# Substitutions in a nanobody designed against toxin YoeB

The nanobody covered a surface of toxin YoeB made up of several strands, the loops beside them and part of a helix near the N-terminus. It approached this surface mainly through its second and third complementarity-determining regions (CDR2 and CDR3).

Target sequence: MQPKFSDHAWEDYLYWHETDRKQVKRINALIEDIRRHPFEGIGKPEPLKHQLSGFWSRRIDDRHRLVYAVDGDDILIAQCRDHY

Starting nanobody: QVQLQESGGGLVQPGSSLRLSCAASGFTFSEYNMHWVRQAPGKGPEWVSIILSDGRITNYATSVKGRFSISRDNPSKTLYLQMNSLRPEDSAVYYCARPKSKRLGIGLEIDFDYRGQGTQVTVSS

The two are predicted to dock like this:
Amino acid sequence: MQPKFSDHAWEDYLYWHETDRKQVKRINALIEDIRRHPFEGIGKPEPLKHQLSGFWSRRIDDRHRLVYAVDGDDILIAQCRDHY
Amino acid sequence: QVQLQESGGGLVQPGSSLRLSCAASGFTFSEYNMHWVRQAPGKGPEWVSIILSDGRITNYATSVKGRFSISRDNPSKTLYLQMNSLRPEDSAVYYCARPKSKRLGIGLEIDFDYRGQGTQVTVSS
């Protein structure tokens, strides 16, 4: 499975590289866990509803979520900062 | 001032295709995720589709998935909805809509602060 970042998600990822490398390590761990079991595991995986039906979230921390979907062999990463 | 203007609707037979357009002005279009919403007479609004600001990620309501395709052209500030295999239940006024927030709202309903006047789609045999 290959992670594919949206432009917005890539900006979030670079933001973490510049401001908090612990968050980069956490995000990388979440992505690796999604590769092994896309819908269960660390970060309290939750399916999203309504406009984001088919997407999932995993907790980076209390404030921040990794928002993703699985599309064939791809992990589409829509956002990895904030959760509102 | 924010303006959204939909076009491309019409009266068509079941199984037909239509392409809707939405011209945007008065805001930085490329910074916003964009949505299509539709409303049939006597019914509440129904969310149809989202496209993220960069155009790379899309999602659809179950009722239209596989038949409709959302796209955008950020340089021309235009949003599109390609509607294939149209059915009578697709008959509605279609609106493009801008969400209040540039971020995805995971734990809250998506709030829209602007929509256009809409374009009528009628699918009838």
């Amino acid at each position: 499975m290959q992670p594919k970042f949206s432009d917005h998600a890539w900006e979030d990822y670079l933001y973490w590289h510049e401001t908090d490398r612990k968050q980069v390590k956490r995000i990388n761990a979440l992505i690796e866990d999604i590769r092994r079991h896309p819908f269960e595991g660390i970060g309290k995986p939750e399916p999203l509803k309504h406009q984001l039906s088919g997407f999932w979230s995993r907790r980076i921390d209390d404030r921040h979520r990794l928002v993703y979907a699985v599309d064939g062999d791809d992990i589409l990463i829509a956002q990895c900062r904030d959760h509102y | 001032q924010v303006q959204l203007q939909e076009s491309g609707g019409g009266l068509v037979q079941p199984g037909s295709s239509l392409r809707l357009s939405c011209a945007a002005s008065g805001f930085t279009f490329s910074e916003y995720n964009m949505h299509w919403v539709r409303q049939a007479p006597g019914k509440g609004p129904e969310w149809v589709s989202i496209i993220l600001s960069d155009g790379r990620i899309t999602n659809y309501a179950t009722s239209v998935k596989g038949r409709f395709s959302i796209s955008r052209d950020n340089p021309s500030k235009t949003l599109y909805l390609q509607m294939n295999s149209l059915r009578p239940e697709d008959s509605a006024v279609y609106y493009c809509a801008r969400p209040k927030s540039k971020r995805l709202g995971i734990g809250l309903e998506i709030d829209f602060d602007y929509r256009g006047q809409g374009t009528q789609v009628t699918v009838s045999s």

All structures, and every judgment of whether binding rose or fell, came from computation and were not checked by experiment. Residues are numbered sequentially along each chain, not by an antibody convention. Each step was made on the reference, meaning the best design up to that point, and compared with it.

1. Aspartate was put in place of the binder's Glu109, a CDR3 residue that only grazed the target's His50 and Gln51. The variant was predicted to bind worse, and the starting design remained the reference. No reliable model of the complex emerged, so the new contacts were unknown. Aspartate keeps the charge but is one methylene shorter, which suggests that reach mattered.

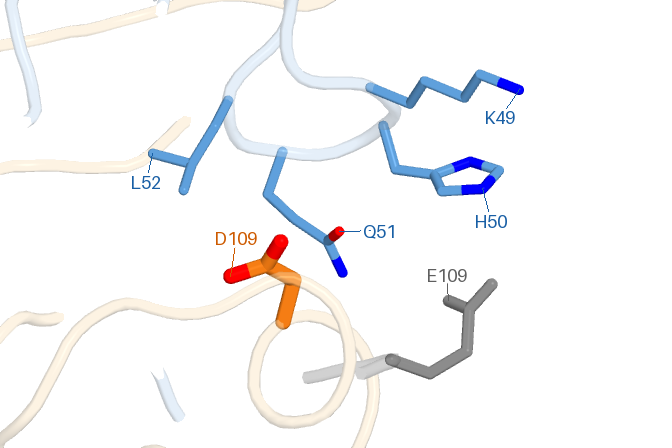
Aspartate (orange) in place of Glu109 (gray), overlaid on the earlier design's pose, with target residues Lys49, His50, Gln51 and Leu52 in blue. Here and below, any dashes link polar atoms that lie close in one sampled model; the description keeps to bonds found in a majority of the models.

2. Lysine was tried in place of Arg103 in CDR3. The arginine formed salt bridges with the target's Asp12 and Asp82, lay against Gln79 and hydrogen-bonded to the backbone of Arg81. Predicted affinity was lower, and arginine stayed. The variant could not be placed with confidence, but lysine probably could not reproduce the spread of hydrogen bonds offered by a guanidinium group.

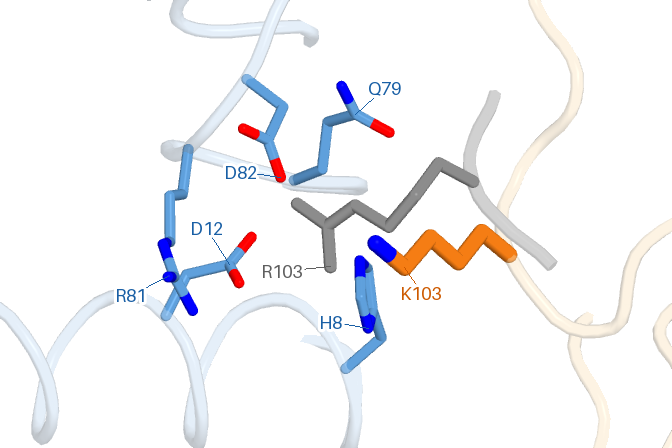
Lysine in place of Arg103, with the target's Asp12, Gln79, Arg81 and Asp82.

3. This step put threonine in place of the same Arg103, the partner of the target's Asp12 and Asp82. The substitution was expected to hurt greatly and was dropped. Its binding geometry was uncertain. Threonine lacks the length and positive charge that lysine retained, a plausible reason for the larger penalty.

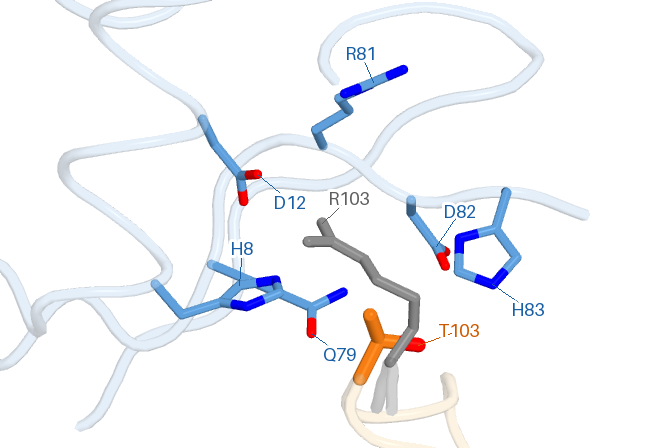
Threonine in place of Arg103, with the target's Asp12, Gln79, Arg81 and Asp82.

4. In CDR2, lysine went in place of Asp54, which rested against the target's Asp7 and hydrogen-bonded to its backbone despite their like charges. The variant was predicted to bind worse, so aspartate was kept. There was no dependable structure to inspect. Lysine cannot accept a hydrogen bond as aspartate does, and that bond may have outweighed any relief from repulsion.

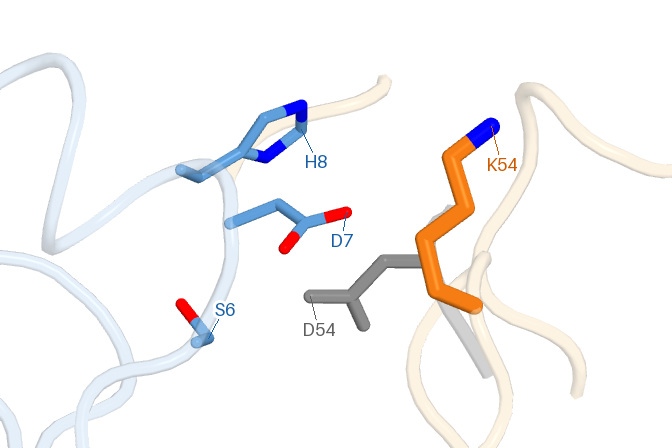
Lysine in place of Asp54, with the target's Ser6, Asp7 and His8.

5. Glutamine was introduced in place of the binder's Leu52, a CDR2 residue in slight contact with the target's Ala78. Predicted affinity fell, and the reference was unchanged. The modelled arrangement was too uncertain to assign contacts, though a polar amide may be a poor neighbour for the methyl group of an alanine.

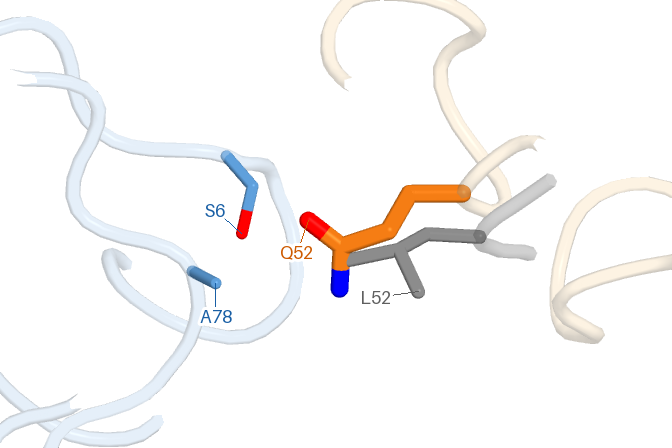
Glutamine in place of the binder's Leu52, with the target's Ser6 and Ala78.

6. Glycine was put in place of Leu108, a CDR3 residue that brushed the target's Tyr84. This was expected to help, and the variant became the reference. Gly108 made only a glancing contact with the target's Gln51, while the binder's Arg103 lost its salt bridge to Asp82. These contacts did not explain the gain; glycine may have let the loop adopt a less strained shape.

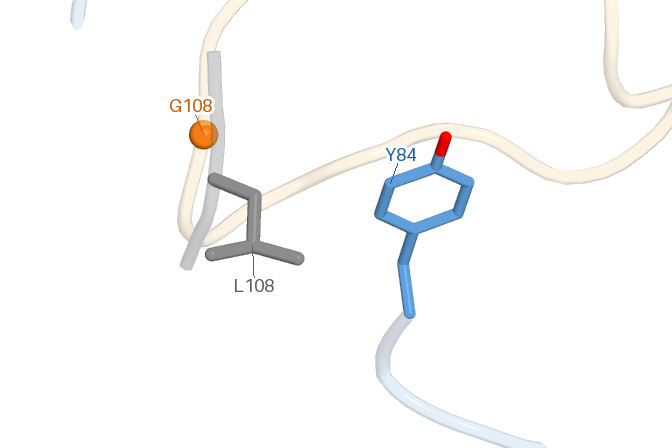
Glycine in place of Leu108, with the target's Tyr84.

7. Glycine was also tried in place of Ile110, whose side chain in CDR3 leaned on the target's Gln51. Predicted affinity was far lower, and isoleucine was retained. No trustworthy placement of the variant was found. Removing the side chain probably took away the packing against Gln51 and may have left the loop too mobile.

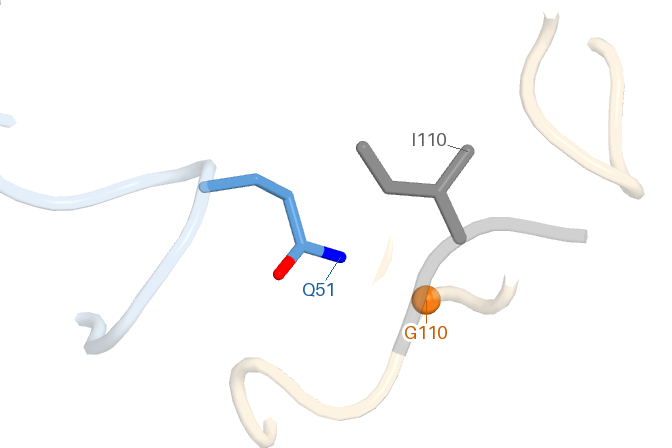
Glycine in place of Ile110, with the target's Gln51.

8. Two substitutions came together: aspartate in place of Asn33 in CDR1 and leucine in place of Arg56 in CDR2. Asn33 had no consistent contact with the target, whereas Arg56 formed a salt bridge with its Asp7. The pair was predicted to bind better, and both were carried forward. Asp33 lightly touched the target's His8, Leu56 packed against its Lys4 and Ser6, and the binder's Arg103 regained the bridge to Asp82. These contacts may have more than repaid the lost ion pair, but neither substitution could be credited alone.

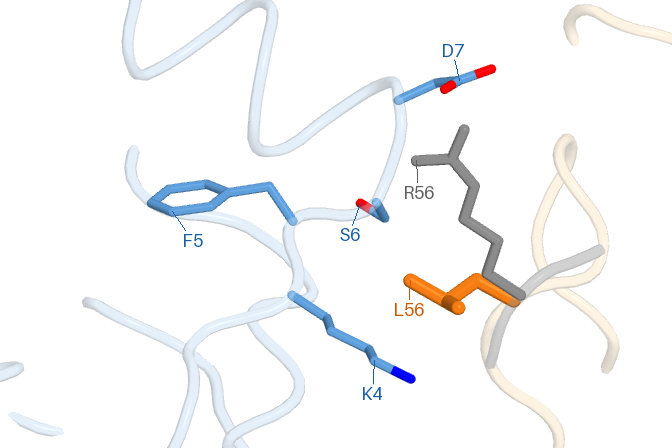
Leucine in place of Arg56, with the target's Lys4, Phe5, Ser6 and Asp7.

9. Tyrosine went in place of Gly105 in CDR3, whose backbone hydrogen-bonded to the target's Gln51. Predicted affinity was much higher, making this variant the reference. Tyr105 lay against the target's Tyr84. Nearby, the binder's Ile106 and Glu109 gained packing against the target's Val67 and His50, respectively, and the backbone of Ile110 bonded to Gln51. The aromatic ring probably added buried surface and helped seat the rest of the loop.

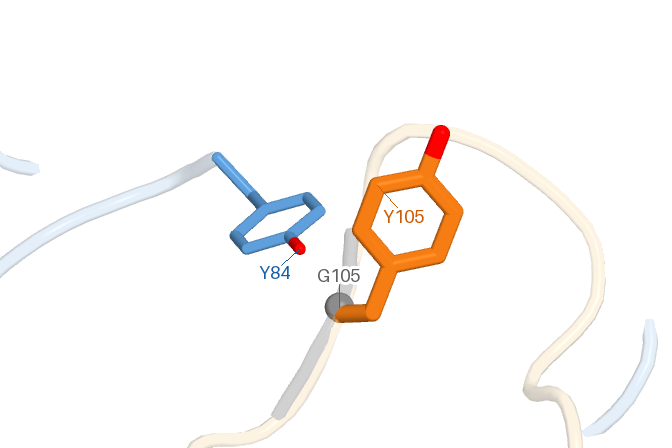
Tyrosine in place of Gly105, with the target's Tyr84.

10. This step combined aspartate in place of Glu31 in CDR1 with methionine in place of Leu104 in CDR3. Glu31 skimmed the target's His8; Leu104 packed against the target's Leu52 and bonded through its backbone to Gln79. The variant was predicted to bind worse, and neither substitution was kept. The backbone of Asp31 bonded to His8, and Met104 preserved the leucine's contacts while reaching Ala78. The binder's Ile106 and Ile110 also met the target's Leu52, and Ile106 formed a main-chain hydrogen bond with His83. The added contacts did not account for the decline, nor could it be assigned to either substitution.

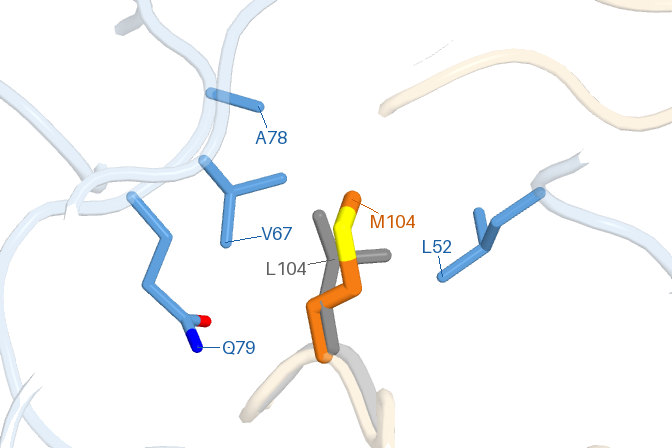
Methionine in place of Leu104, with the target's Leu52, Val67, Ala78 and Gln79.

11. Aspartate was put in place of the binder's Gly108, which by then sat at the edge of contact with the target's His50 and Gln51. The substitution was expected to hurt severely, so glycine stayed. The backbone of Asp108 bonded to His50, and Leu104 gained packing against the target's Ala78 and Gln79. However, Tyr105 parted from Tyr84, Glu109 stopped packing against His50, and Ile110 lost its bond to Gln51. Since leucine had also ranked below glycine, the loop probably needed a conformation that side chains here disfavored.

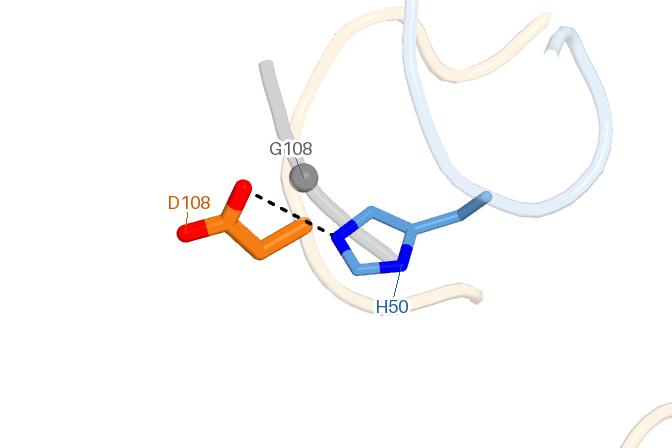
Aspartate in place of Gly108, with the target's His50.

12. Histidine was tried in place of Ile106, the CDR3 residue nestled among the target's Leu48, Arg65, Val67 and His83. Predicted affinity was lower, and the reference stood. His106 formed a main-chain hydrogen bond with His83 and rested on Tyr84, while the binder's Tyr105 left Tyr84 for the target's Leu48, Leu52 and Val67. The polar ring apparently suited this largely nonpolar patch less well, with the tyrosine compensating only in part.

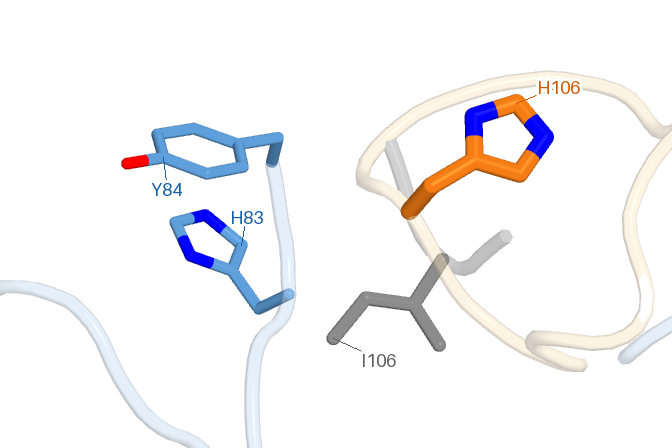
Histidine in place of Ile106, with the old binder overlaid on the new pose beside the target's His83 and Tyr84.

13. Lysine went in place of the binder's Glu31, which had only marginal contact with the target's His8. Predicted affinity was essentially unchanged, and the substitution was not adopted. Lys31 formed a salt bridge with the target's Glu11, and the backbones of binder residues Lys31 and Lys102 bonded to His8. At the rim of an interface, such polar contacts may do little more than replace interactions with water.

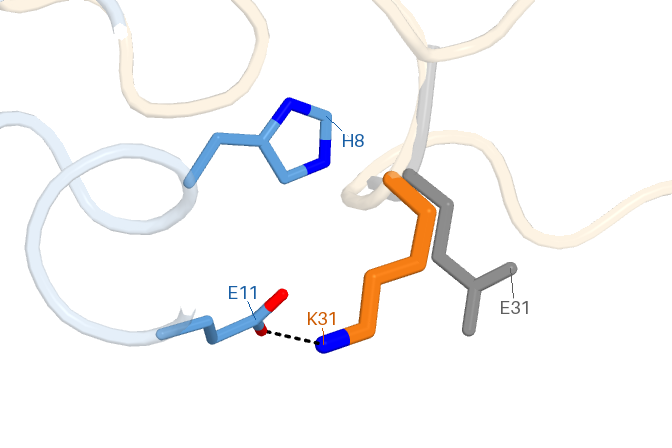
Lysine in place of Glu31, with the target's His8 and Glu11.

14. Proline was introduced in place of Ile106, which packed against the target's Leu48, Arg65, Val67 and His83. The variant was predicted to bind far worse and was set aside. Pro106 lay against Tyr84 instead. The binder's Ile110 gained contact with the target's Leu52, but Asn59 in CDR2 lost its bond to the backbone of Gln51. Like histidine, proline gave up the isoleucine's packing, and its constrained backbone may also have distorted the loop.

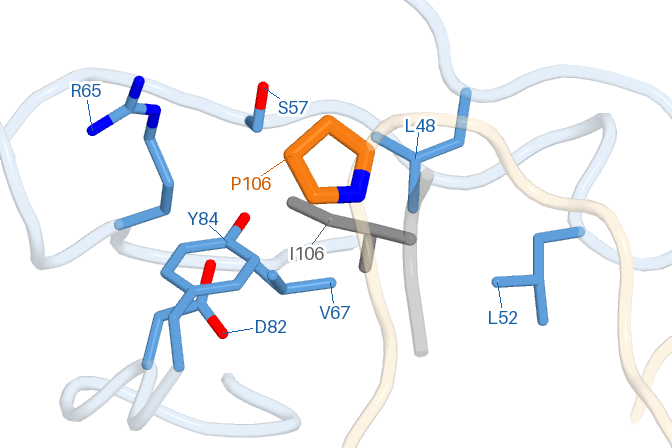
Proline in place of Ile106, with target residues including Leu48, Arg65, Val67 and Tyr84.

15. Valine was put in place of Glu31, the CDR1 residue that grazed the target's His8. It was expected neither to help nor to hurt, and glutamate remained. As in the lysine variant, the backbones of binder residues 31 and 102 bonded to His8. Similar results for acidic, basic and nonpolar residues suggested that this side chain contributed little.

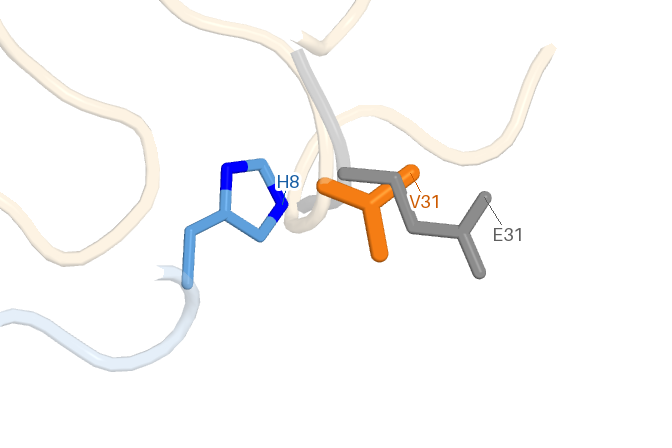
Valine in place of Glu31, with the target's His8.

16. Aspartate was again tried in place of Glu109, which in this reference packed against the target's His50. Predicted affinity dropped sharply, and glutamate was kept. Asp109 only brushed His50 and Gln51, and the binder's Ile110 lost its backbone bond to Gln51. Leu104 shifted its packing from the target's Leu52 to Gln79, while the backbone of Lys102 gained a bond to His8. The shorter side chain probably cost more than in step 1 because there was now a closer fit to disturb.

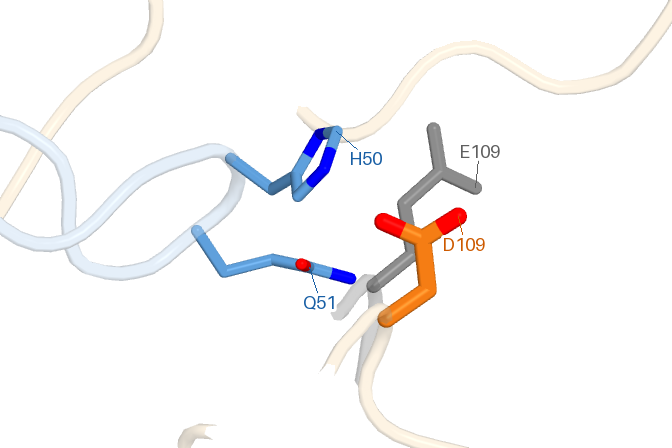
Aspartate in place of Glu109, with the target's His50 and Gln51.

The best design overall came from step 9. It carried aspartate in place of Asn33, leucine in place of Arg56, tyrosine in place of Gly105 and glycine in place of Leu108. It was predicted to bind far better than the starting nanobody, and its interface was modelled with confidence.

Final nanobody: QVQLQESGGGLVQPGSSLRLSCAASGFTFSEYDMHWVRQAPGKGPEWVSIILSDGLITNYATSVKGRFSISRDNPSKTLYLQMNSLRPEDSAVYYCARPKSKRLYIGGEIDFDYRGQGTQVTVSS

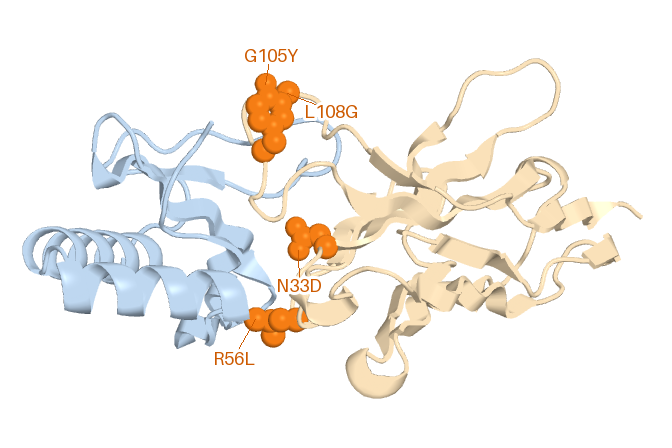
The final complex, with YoeB in pale blue, the nanobody in pale orange and the side chains that differ from the start as orange spheres.

The predictions favored a binder whose CDR3 carried most of the interface. They preferred arginine at 103 to bridge the target's Asp12 and Asp82, an aromatic tyrosine at 105 against Tyr84, and a branched, nonpolar isoleucine at 106 against Leu48 and Val67. Further along the loop, they favored glycine at 108, a glutamate at 109 long enough to reach the target's His50, and isoleucine at 110 against Gln51. Leucine remained at 104, although its only alternative was tested in a pair.

In CDR2, the favored design had a nonpolar leucine at 52 beside the target's Ala78 and a hydrogen-bond acceptor, aspartate, at 54. The binder's Leu56 and Asp33 were supported only jointly. Its Trp47, Ile57 and Asn59 also contacted the target but were never varied, while position 31 tolerated lysine and valine.

The predictions weighed against shortening the binder's side chains at 103, 109 or 110, reversing the charge at 54, placing polar residues at 52 or 106, and using proline at 106 or a side chain at 108. Extra contacts alone did not ensure higher predicted affinity, particularly when they displaced those CDR3 already made.